Side-chain recognition between a minibinder and arsenate reductase

The target was an arsenate reductase from Gammaproteobacteria, possibly one domain of the full protein. The site considered here was a surface of helices and connecting loops, bearing acidic, small polar and hydrophobic side chains.

Target sequence: MQVIYNPKCSKCRALEKELDSHEVNWEKLTYLETGISSERIAELFEQYEGDWRDLVREKESVFKEAGLNPKDMSQNEMMAFLVEHPIAIQRPIVIKGKQIIIARDEARIKEAID

Starting binder, a helical protein of 76 residues: MSRRERLRELAKAYEEEVFRYARRGESEGVEELVERMRRDFSDEPEFMEALNEAKGLDLQRALARIFVALLRLRRR

Predicted structure:
């Protein structure tokens, strides 16, 4: 299990607490420090079963600073944007094999554990 | 067709080419692609600056920087 993780995000810390308390083996992907490849982004967008816009933090200031409206962007345009501006990637994201879970509430955290 | 519309169409065509290189992770042909864009957009200072900044980046980050610059150009 890998997690797209930001230590400054309370949702990430809440997930971490639950994973550790259930003794789940998992790895932090500190994407804001390491960056994220376009291949990894494409895998997330391909494997996620919901609306791909769920993977994006559309309210991030980087969109306005770039002169772009995220509502007008295609999936391919957004994937390239997220490589350039990883802060706009939604977090935490649990990568569990081919299963992609945006673990931002209790129900999704329980899904990630089981 | 207006000059602005022609610019947007050209930028869109380049976006598709840059995207293909980014997905494949292939560097062959990228230098030639960049030189074509440098010629076609020589009077677009923000785009030309982005091309110069991309030179210092690894392939994947360079292509992403260029793609975002093309998108900004098309959306102006």
């Amino acid at each position: 299990m890998q997690v797209i993780y930001n230590p400054k995000c309370s949702k990430c810390r809440a997930l971490e607490k639950e994973l550790d308390s259930h003794e789940v083996n998992w790895e932090k992907l500190t994407y804001l420090e390491t960056g994220i490849s376009s291949e990894r982004i494409a895998e997330l967008f391909e494997q996620y079963e919901g609306d791909w816009r769920d993977l994006v933090r559309e309210k991030e200031s980087v969109f306005k600073e770039a002169g772009l409206n995220p509502k007008d962007m295609s999936q391919n345009e957004m994937m390239a944007f997220l490589v350039e501006h990883p802060i706009a990637i939604q977090r935490p994201i649990v990568i569990k094999g081919k299963q992609i879970i945006i673990a931002r509430d209790e129900a999704r955290i329980k899904e990630a554990i089981d | 067709m207006s000059r602005r519309e022609r610019l947007r169409e050209l930028a869109k065509a380049y976006e598709e080419e840059v995207f293909r290189y980014a997905r494949r992770g292939e560097s062959e042909g990228v230098e030639e692609l960049v030189e074509r864009m440098r010629r076609d957009f020589s009077d677009e200072p923000e785009f030309m600056e982005a091309l110069n900044e991309a030179k210092g980046l690894d392939l994947q980050r360079a292509l992403a920087r260029i793609f975002v610059a093309l998108l900004r150009l098309r959306r102006r």

All structures were computed rather than measured, so every effect on binding should be read as a prediction. Each trial was compared with the parent sequence, meaning the best design up to that point. The starting binder could not be placed on the target with confidence, so its residues had no assignable contacts.

The first trial made the edit L71V in the binder's fourth helix. The L71V variant showed poorer predicted binding and still lacked a reliable pose. Valine is shorter than leucine and less suited to helices, but no contacts were available to explain the loss.

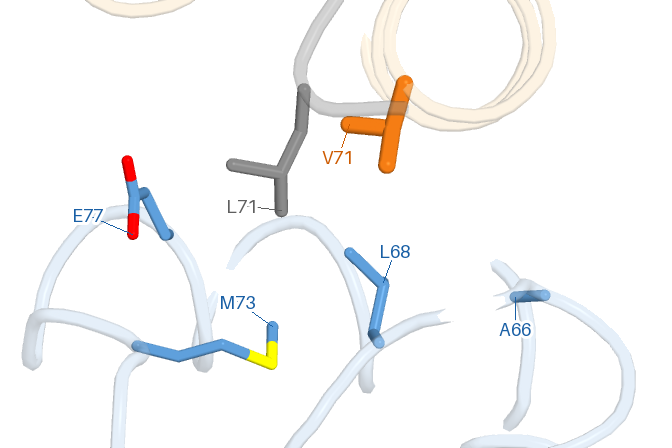
L71V near target A66, L68, M73 and E77, with the old side chain gray, the new one orange and target residues blue. In every panel, a dashed line is a polar contact in that particular model; some don't hold up in repeat predictions, and the text doesn't count them.

The second trial combined L10M in the first helix with Q60R and L71M in the fourth. With these edits, the modelled hold on the target was about the same. The placement remained uncertain, and the edits were set aside.

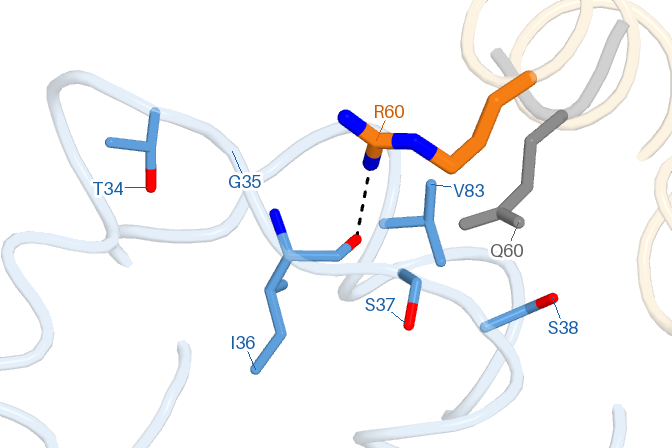
Q60R near target T34 through S38 and V83.

The third trial, F67K, exchanged an aromatic ring in the fourth helix for a flexible, positively charged chain. The computed verdict was an impaired binder. Although the site offered acidic partners, no dependable pose emerged.

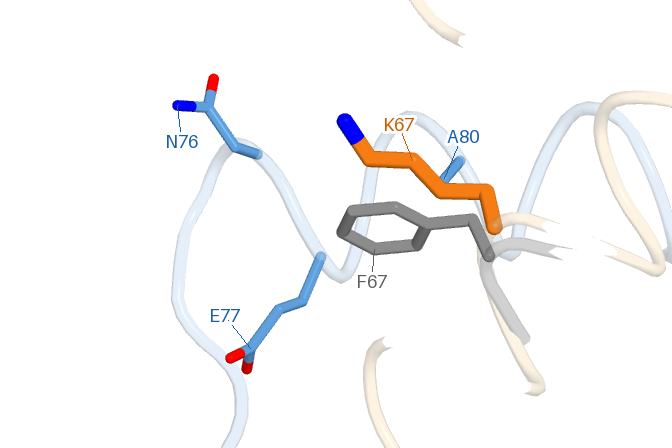
F67K near target N76, E77 and A80.

The fourth trial, E15G, removed an acidic side chain from the first helix. The variant showed essentially unchanged predicted binding. Its position on the target was still unresolved, and E15 stayed.

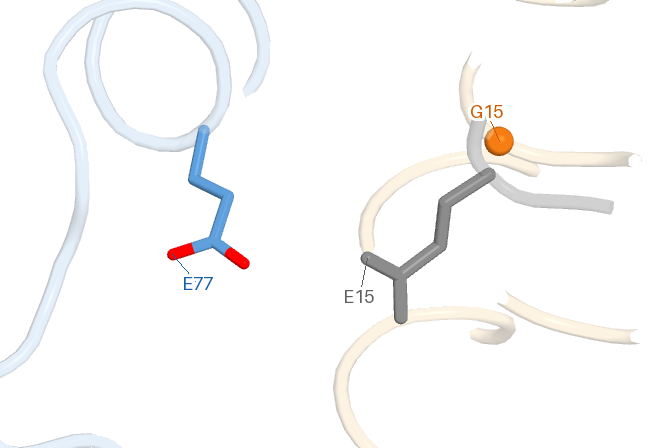
E15G near target E77.

The fifth trial, R72W, put a large aromatic ring in place of a positive charge late in the fourth helix. The predicted hold loosened, and the added hydrophobic surface produced no defined interface.

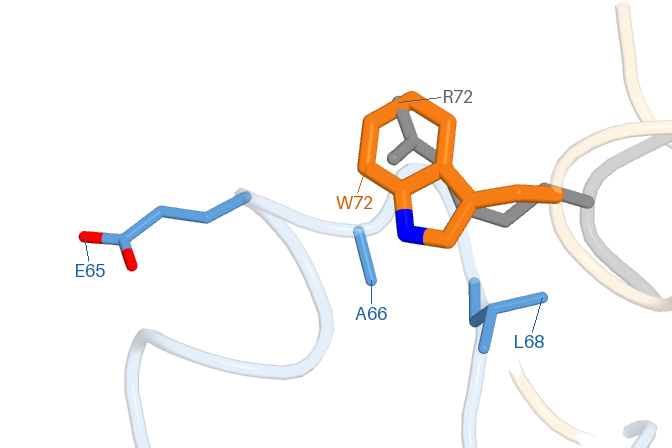
R72W near target E65, A66 and L68.

The sixth trial made A64L, R65K and R74Q, all in the fourth helix. This variant was computed to be an impaired binder. It had no settled pose, and the cost could not be assigned to one edit.

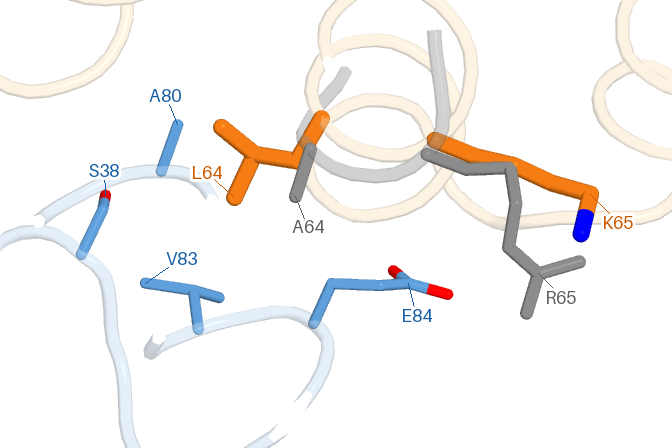
A64L and R65K near target S38, A80, V83 and E84.

The seventh trial brought together Q60N, A64M and R75Y along the same helix. The variant showed poorer predicted binding. Here too the placement was unreliable and the individual effects were inseparable.

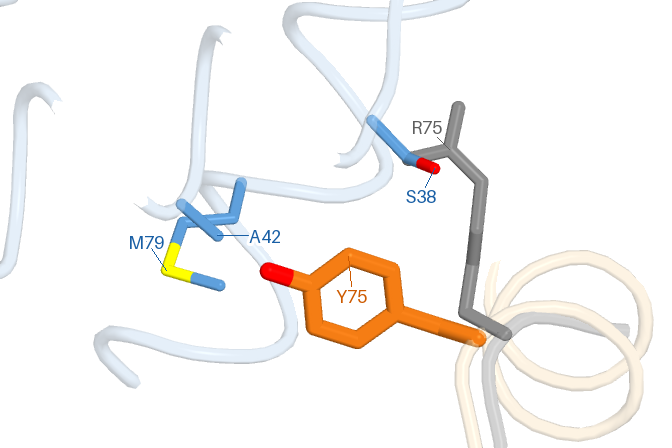
R75Y near target S38, A42 and M79, with the old binder superimposed on the new pose.

The eighth trial, R61E, reversed a charge early in the fourth helix. The modelled hold loosened. Repulsion from the acidic site was a possible cause, though there was no trustworthy pose to confirm it.

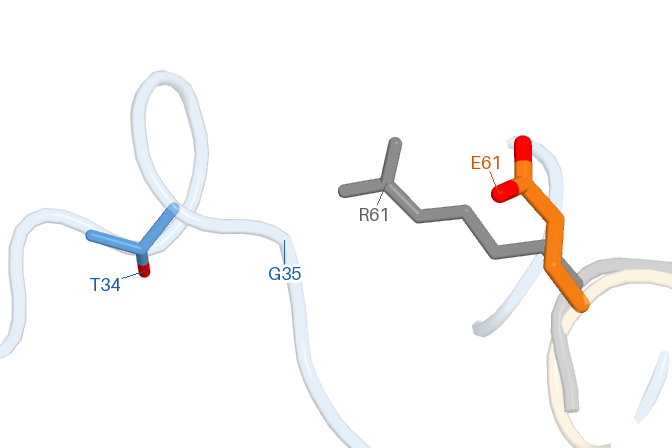
R61E near target T34 and G35.

The ninth trial enlarged an aromatic side chain with F67W. The prediction was an impaired binder, again without a defined interface. Extra bulk had served this position no better than a positive charge.

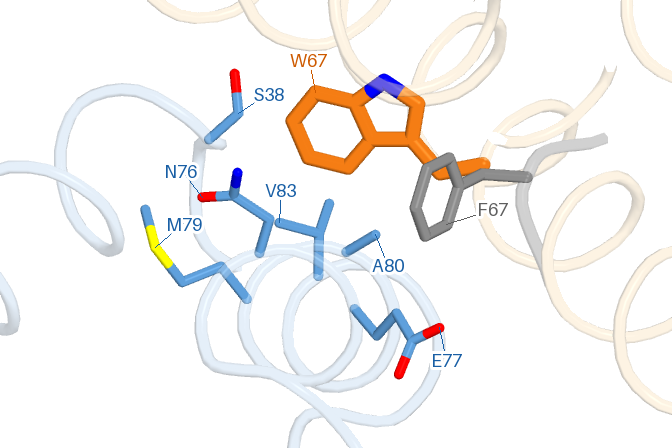
F67W near target S38, N76, E77, M79, A80 and V83.

The tenth trial, A22S, added a hydroxyl to a small side chain in the first helix. The variant showed about the same predicted binding, remained without a firm placement and was not kept.

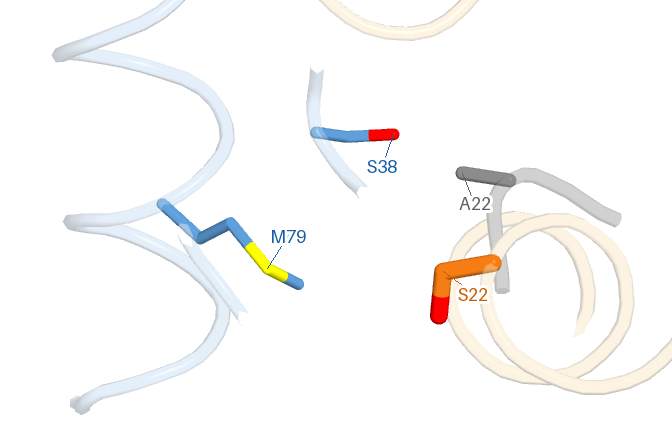
A22S near target S38 and M79, with the old binder superimposed on the new pose.

The eleventh trial reversed another charge with R72E. The computed hold loosened and the pose stayed uncertain. Both replacements of R72 had removed its positive charge, suggesting that the charge might be useful against this surface.

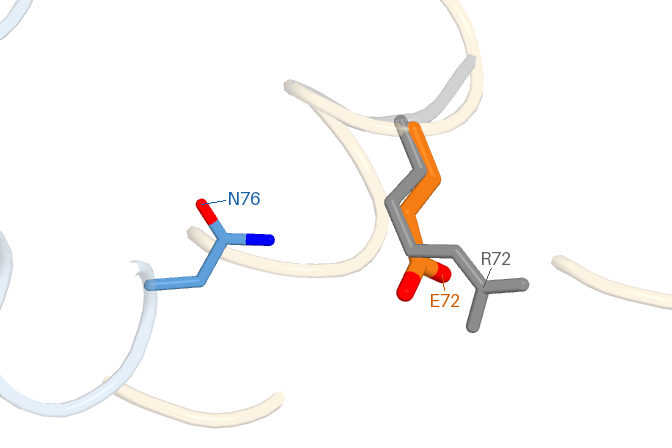
R72E near target N76, with the old binder superimposed on the new pose.

The twelfth trial, F67D, replaced the aromatic ring with a short acid. The modelled result was an impaired binder, with no reliable contacts to account for it.

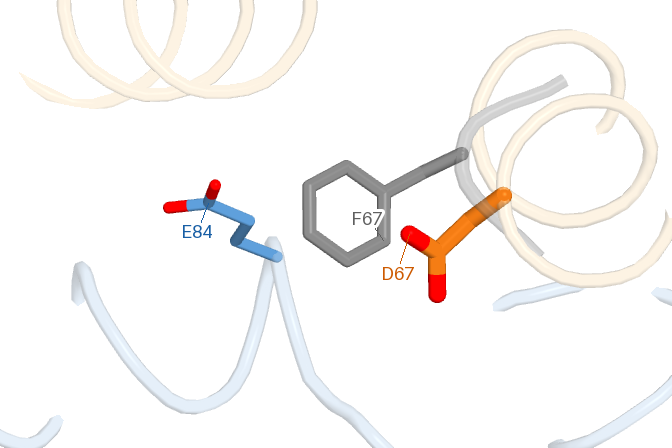
F67D near target E84, with the old binder superimposed on the new pose.

The thirteenth trial made Q60N alone, shortening an amide side chain by one methylene. The Q60N variant showed far better predicted binding and became the parent sequence. The binder now had a credible pose, in which N60 hydrogen-bonded to both the backbone and the side chain of target S38, at the start of a helix. The shorter, less flexible side chain probably presented its amide at a suitable distance. Since Q60N had also been part of the seventh trial, A64M, R75Y or both had apparently cancelled its benefit there.

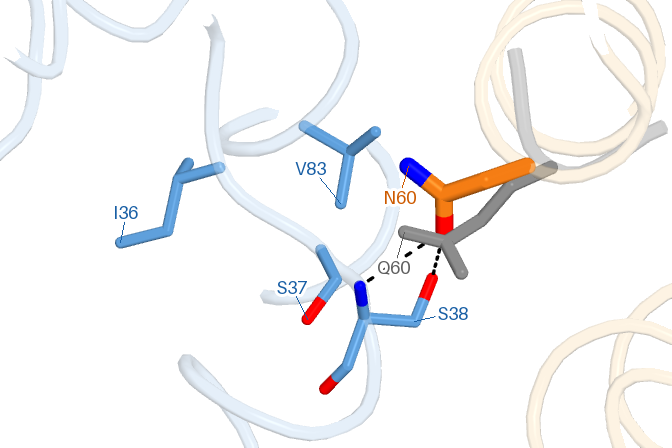
Q60N near target I36, S37, S38 and V83.

The fourteenth trial combined A22M, F67A and L71M. In the parent sequence, A22 only grazed target S38, F67 rested on target E77 and A80, and L71 lay against target L68 and E77. With these edits, the predicted hold tightened, and all three were carried forward.

M22 reached across target S38, M79 and A80, A67 kept only a faint touch with A80, and M71 retained the leucine's partners. Elsewhere, binder E15 gained a hydrogen bond to target S74 and contact with N76, and binder A64 met target E84, while binder R61 lost a hydrogen bond to the backbone of target T34. Methionine may have filled space that alanine left empty, and removing the ring may have let the helices settle closer. Lysine, tryptophan and aspartate at position 67 had added charge or bulk, which alanine did not, but they were tried in a different parent sequence. No single edit could be credited.

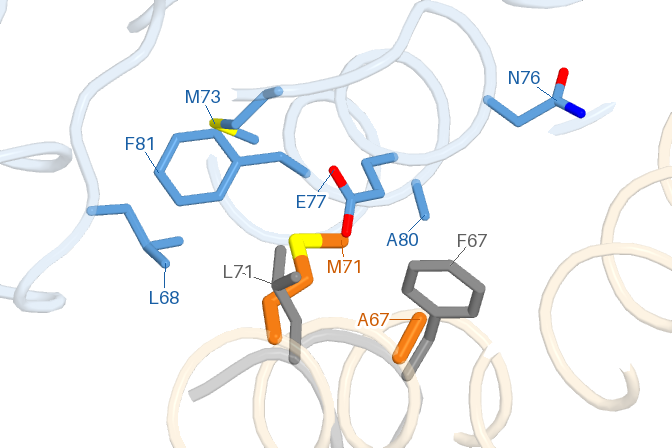
L71M and F67A near target L68, M73, N76, E77, A80 and F81.

The fifteenth trial, N60D, turned the amide into a carboxylate of nearly the same shape. N60 had leaned on target S37 and formed the hydrogen bonds to S38. The computed verdict was a greatly improved binder, which became the parent sequence. D60 kept those interactions and also nestled against S38, while binder R61 recovered its bond to the backbone of target T34. The first turn of a helix exposes backbone NH groups and carries a partial positive charge. A short, negatively charged acceptor probably suited that spot especially well, even on a generally acidic surface.

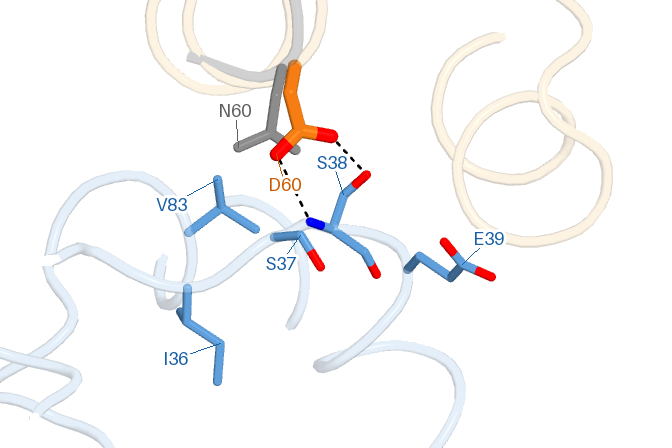
N60D near target I36, S37, S38, E39 and V83.

The sixteenth trial made M22Y, R61K and R72Y. By now M22 lay against target S38, I41 and M79, and R61 bonded to the backbone of target T34. R72 touched target A66 and bonded to the backbones of E65 and A66. The variant showed far poorer predicted binding and was discarded.

Y22 contacted target S38, M79, A80 and V83 but not I41. K61 merely brushed target E84, and Y72 rested on target G67, so the backbone bonds of both arginines were gone. Arginine's long reach and multiple donors probably suited those backbone carbonyls, in keeping with the earlier losses at both positions. The rigid ring at position 22 may also have contributed.

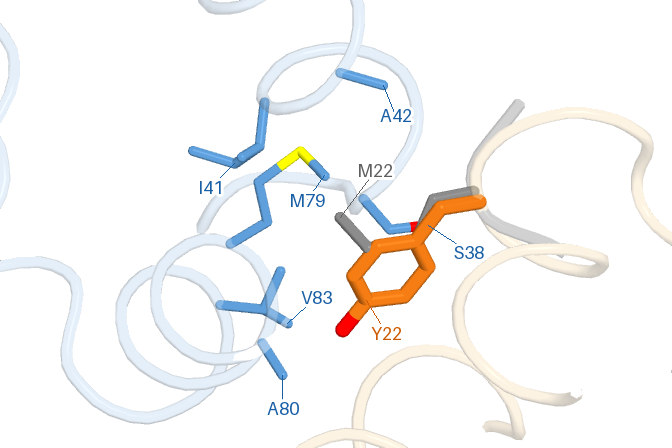
M22Y near target S38, I41, A42, M79, A80 and V83.

The seventeenth trial combined F19L, N52D and D60R. F19, in the first helix, touched target N76; N52, in the third, had no persistent target contact; and D60 sat against target S37 and S38, hydrogen-bonded to the latter. With these edits, the modelled hold loosened sharply, and the parent sequence stood.

L19 touched target N76 and M79, D52 still had no lasting partner, and R60 lay on target S38 and V83 without the hydrogen bonds. Binder E15 shifted its bond from target S74 to N76, and binder R23 lost a salt bridge to target E46. D60R was the likeliest cause, since a long, positively charged donor cannot replace a short acceptor, although this trial did not isolate it.

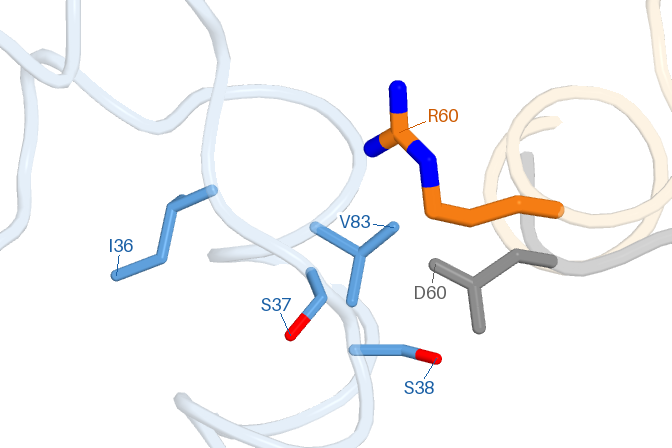
D60R near target I36, S37, S38 and V83.

The eighteenth trial, E9A, trimmed a first-helix residue that made no sustained contact with the target. The prediction was a roughly equivalent binder, and the edit was not kept. A9 likewise had no partner, as expected for a position outside the interface, while binder R61 moved its backbone bond from target T34 to I36.

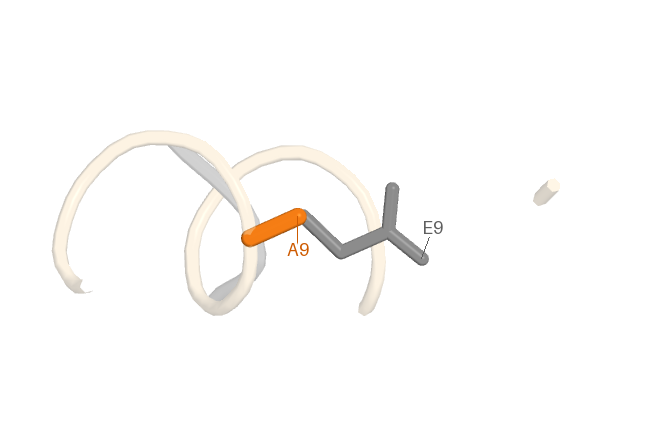
E9A, with no target residue close enough to be drawn.

The best design overall came from the fifteenth trial and differed from the start by A22M, Q60D, F67A and L71M. It had a confidently modelled interface and far better predicted binding than the starting binder.

Final sequence: MSRRERLRELAKAYEEEVFRYMRRGESEGVEELVERMRRDFSDEPEFMEALNEAKGLDLDRALARIAVALMRLRRR

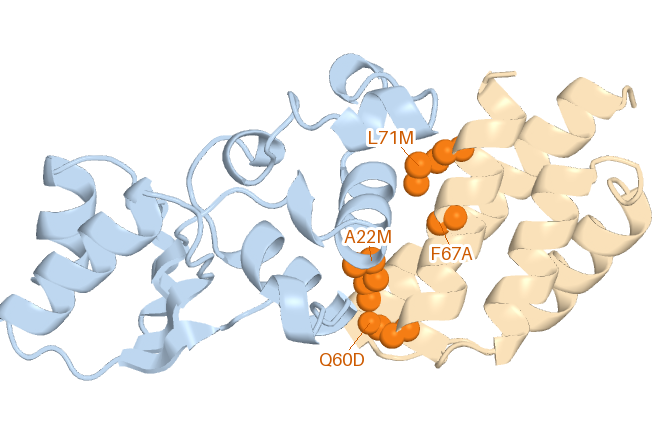
The final complex, with the target pale blue, the binder pale orange and side chains that differ from the start shown as orange spheres.

For this target, the predictions favored above all a short hydrogen-bond acceptor at binder position 60, facing target S38, with aspartate ahead of asparagine and asparagine ahead of glutamine. They also favored, as a set, methionine at 22 against target I41 and M79, alanine at 67, and methionine at 71 against target L68 and E77. Binder F19 covered target N76, while A64 and V68 lay over the patch formed by target F81, V83 and E84.

Arginines supplied much of the modelled polar interface. Binder R23, R65 and R75 formed salt bridges with target E46, E84 and E77, respectively, and R61, R72 and R75 bonded to the target backbone. Binder E15 bonded to target S74 but sat close to the like charge of E77. The predictions argued against acids at 61 or 72, aromatic rings at 72, charge or added bulk at 67, and valine at 71. Less directly, because those edits came in groups, they also discouraged a larger residue at 64 and arginine at 60.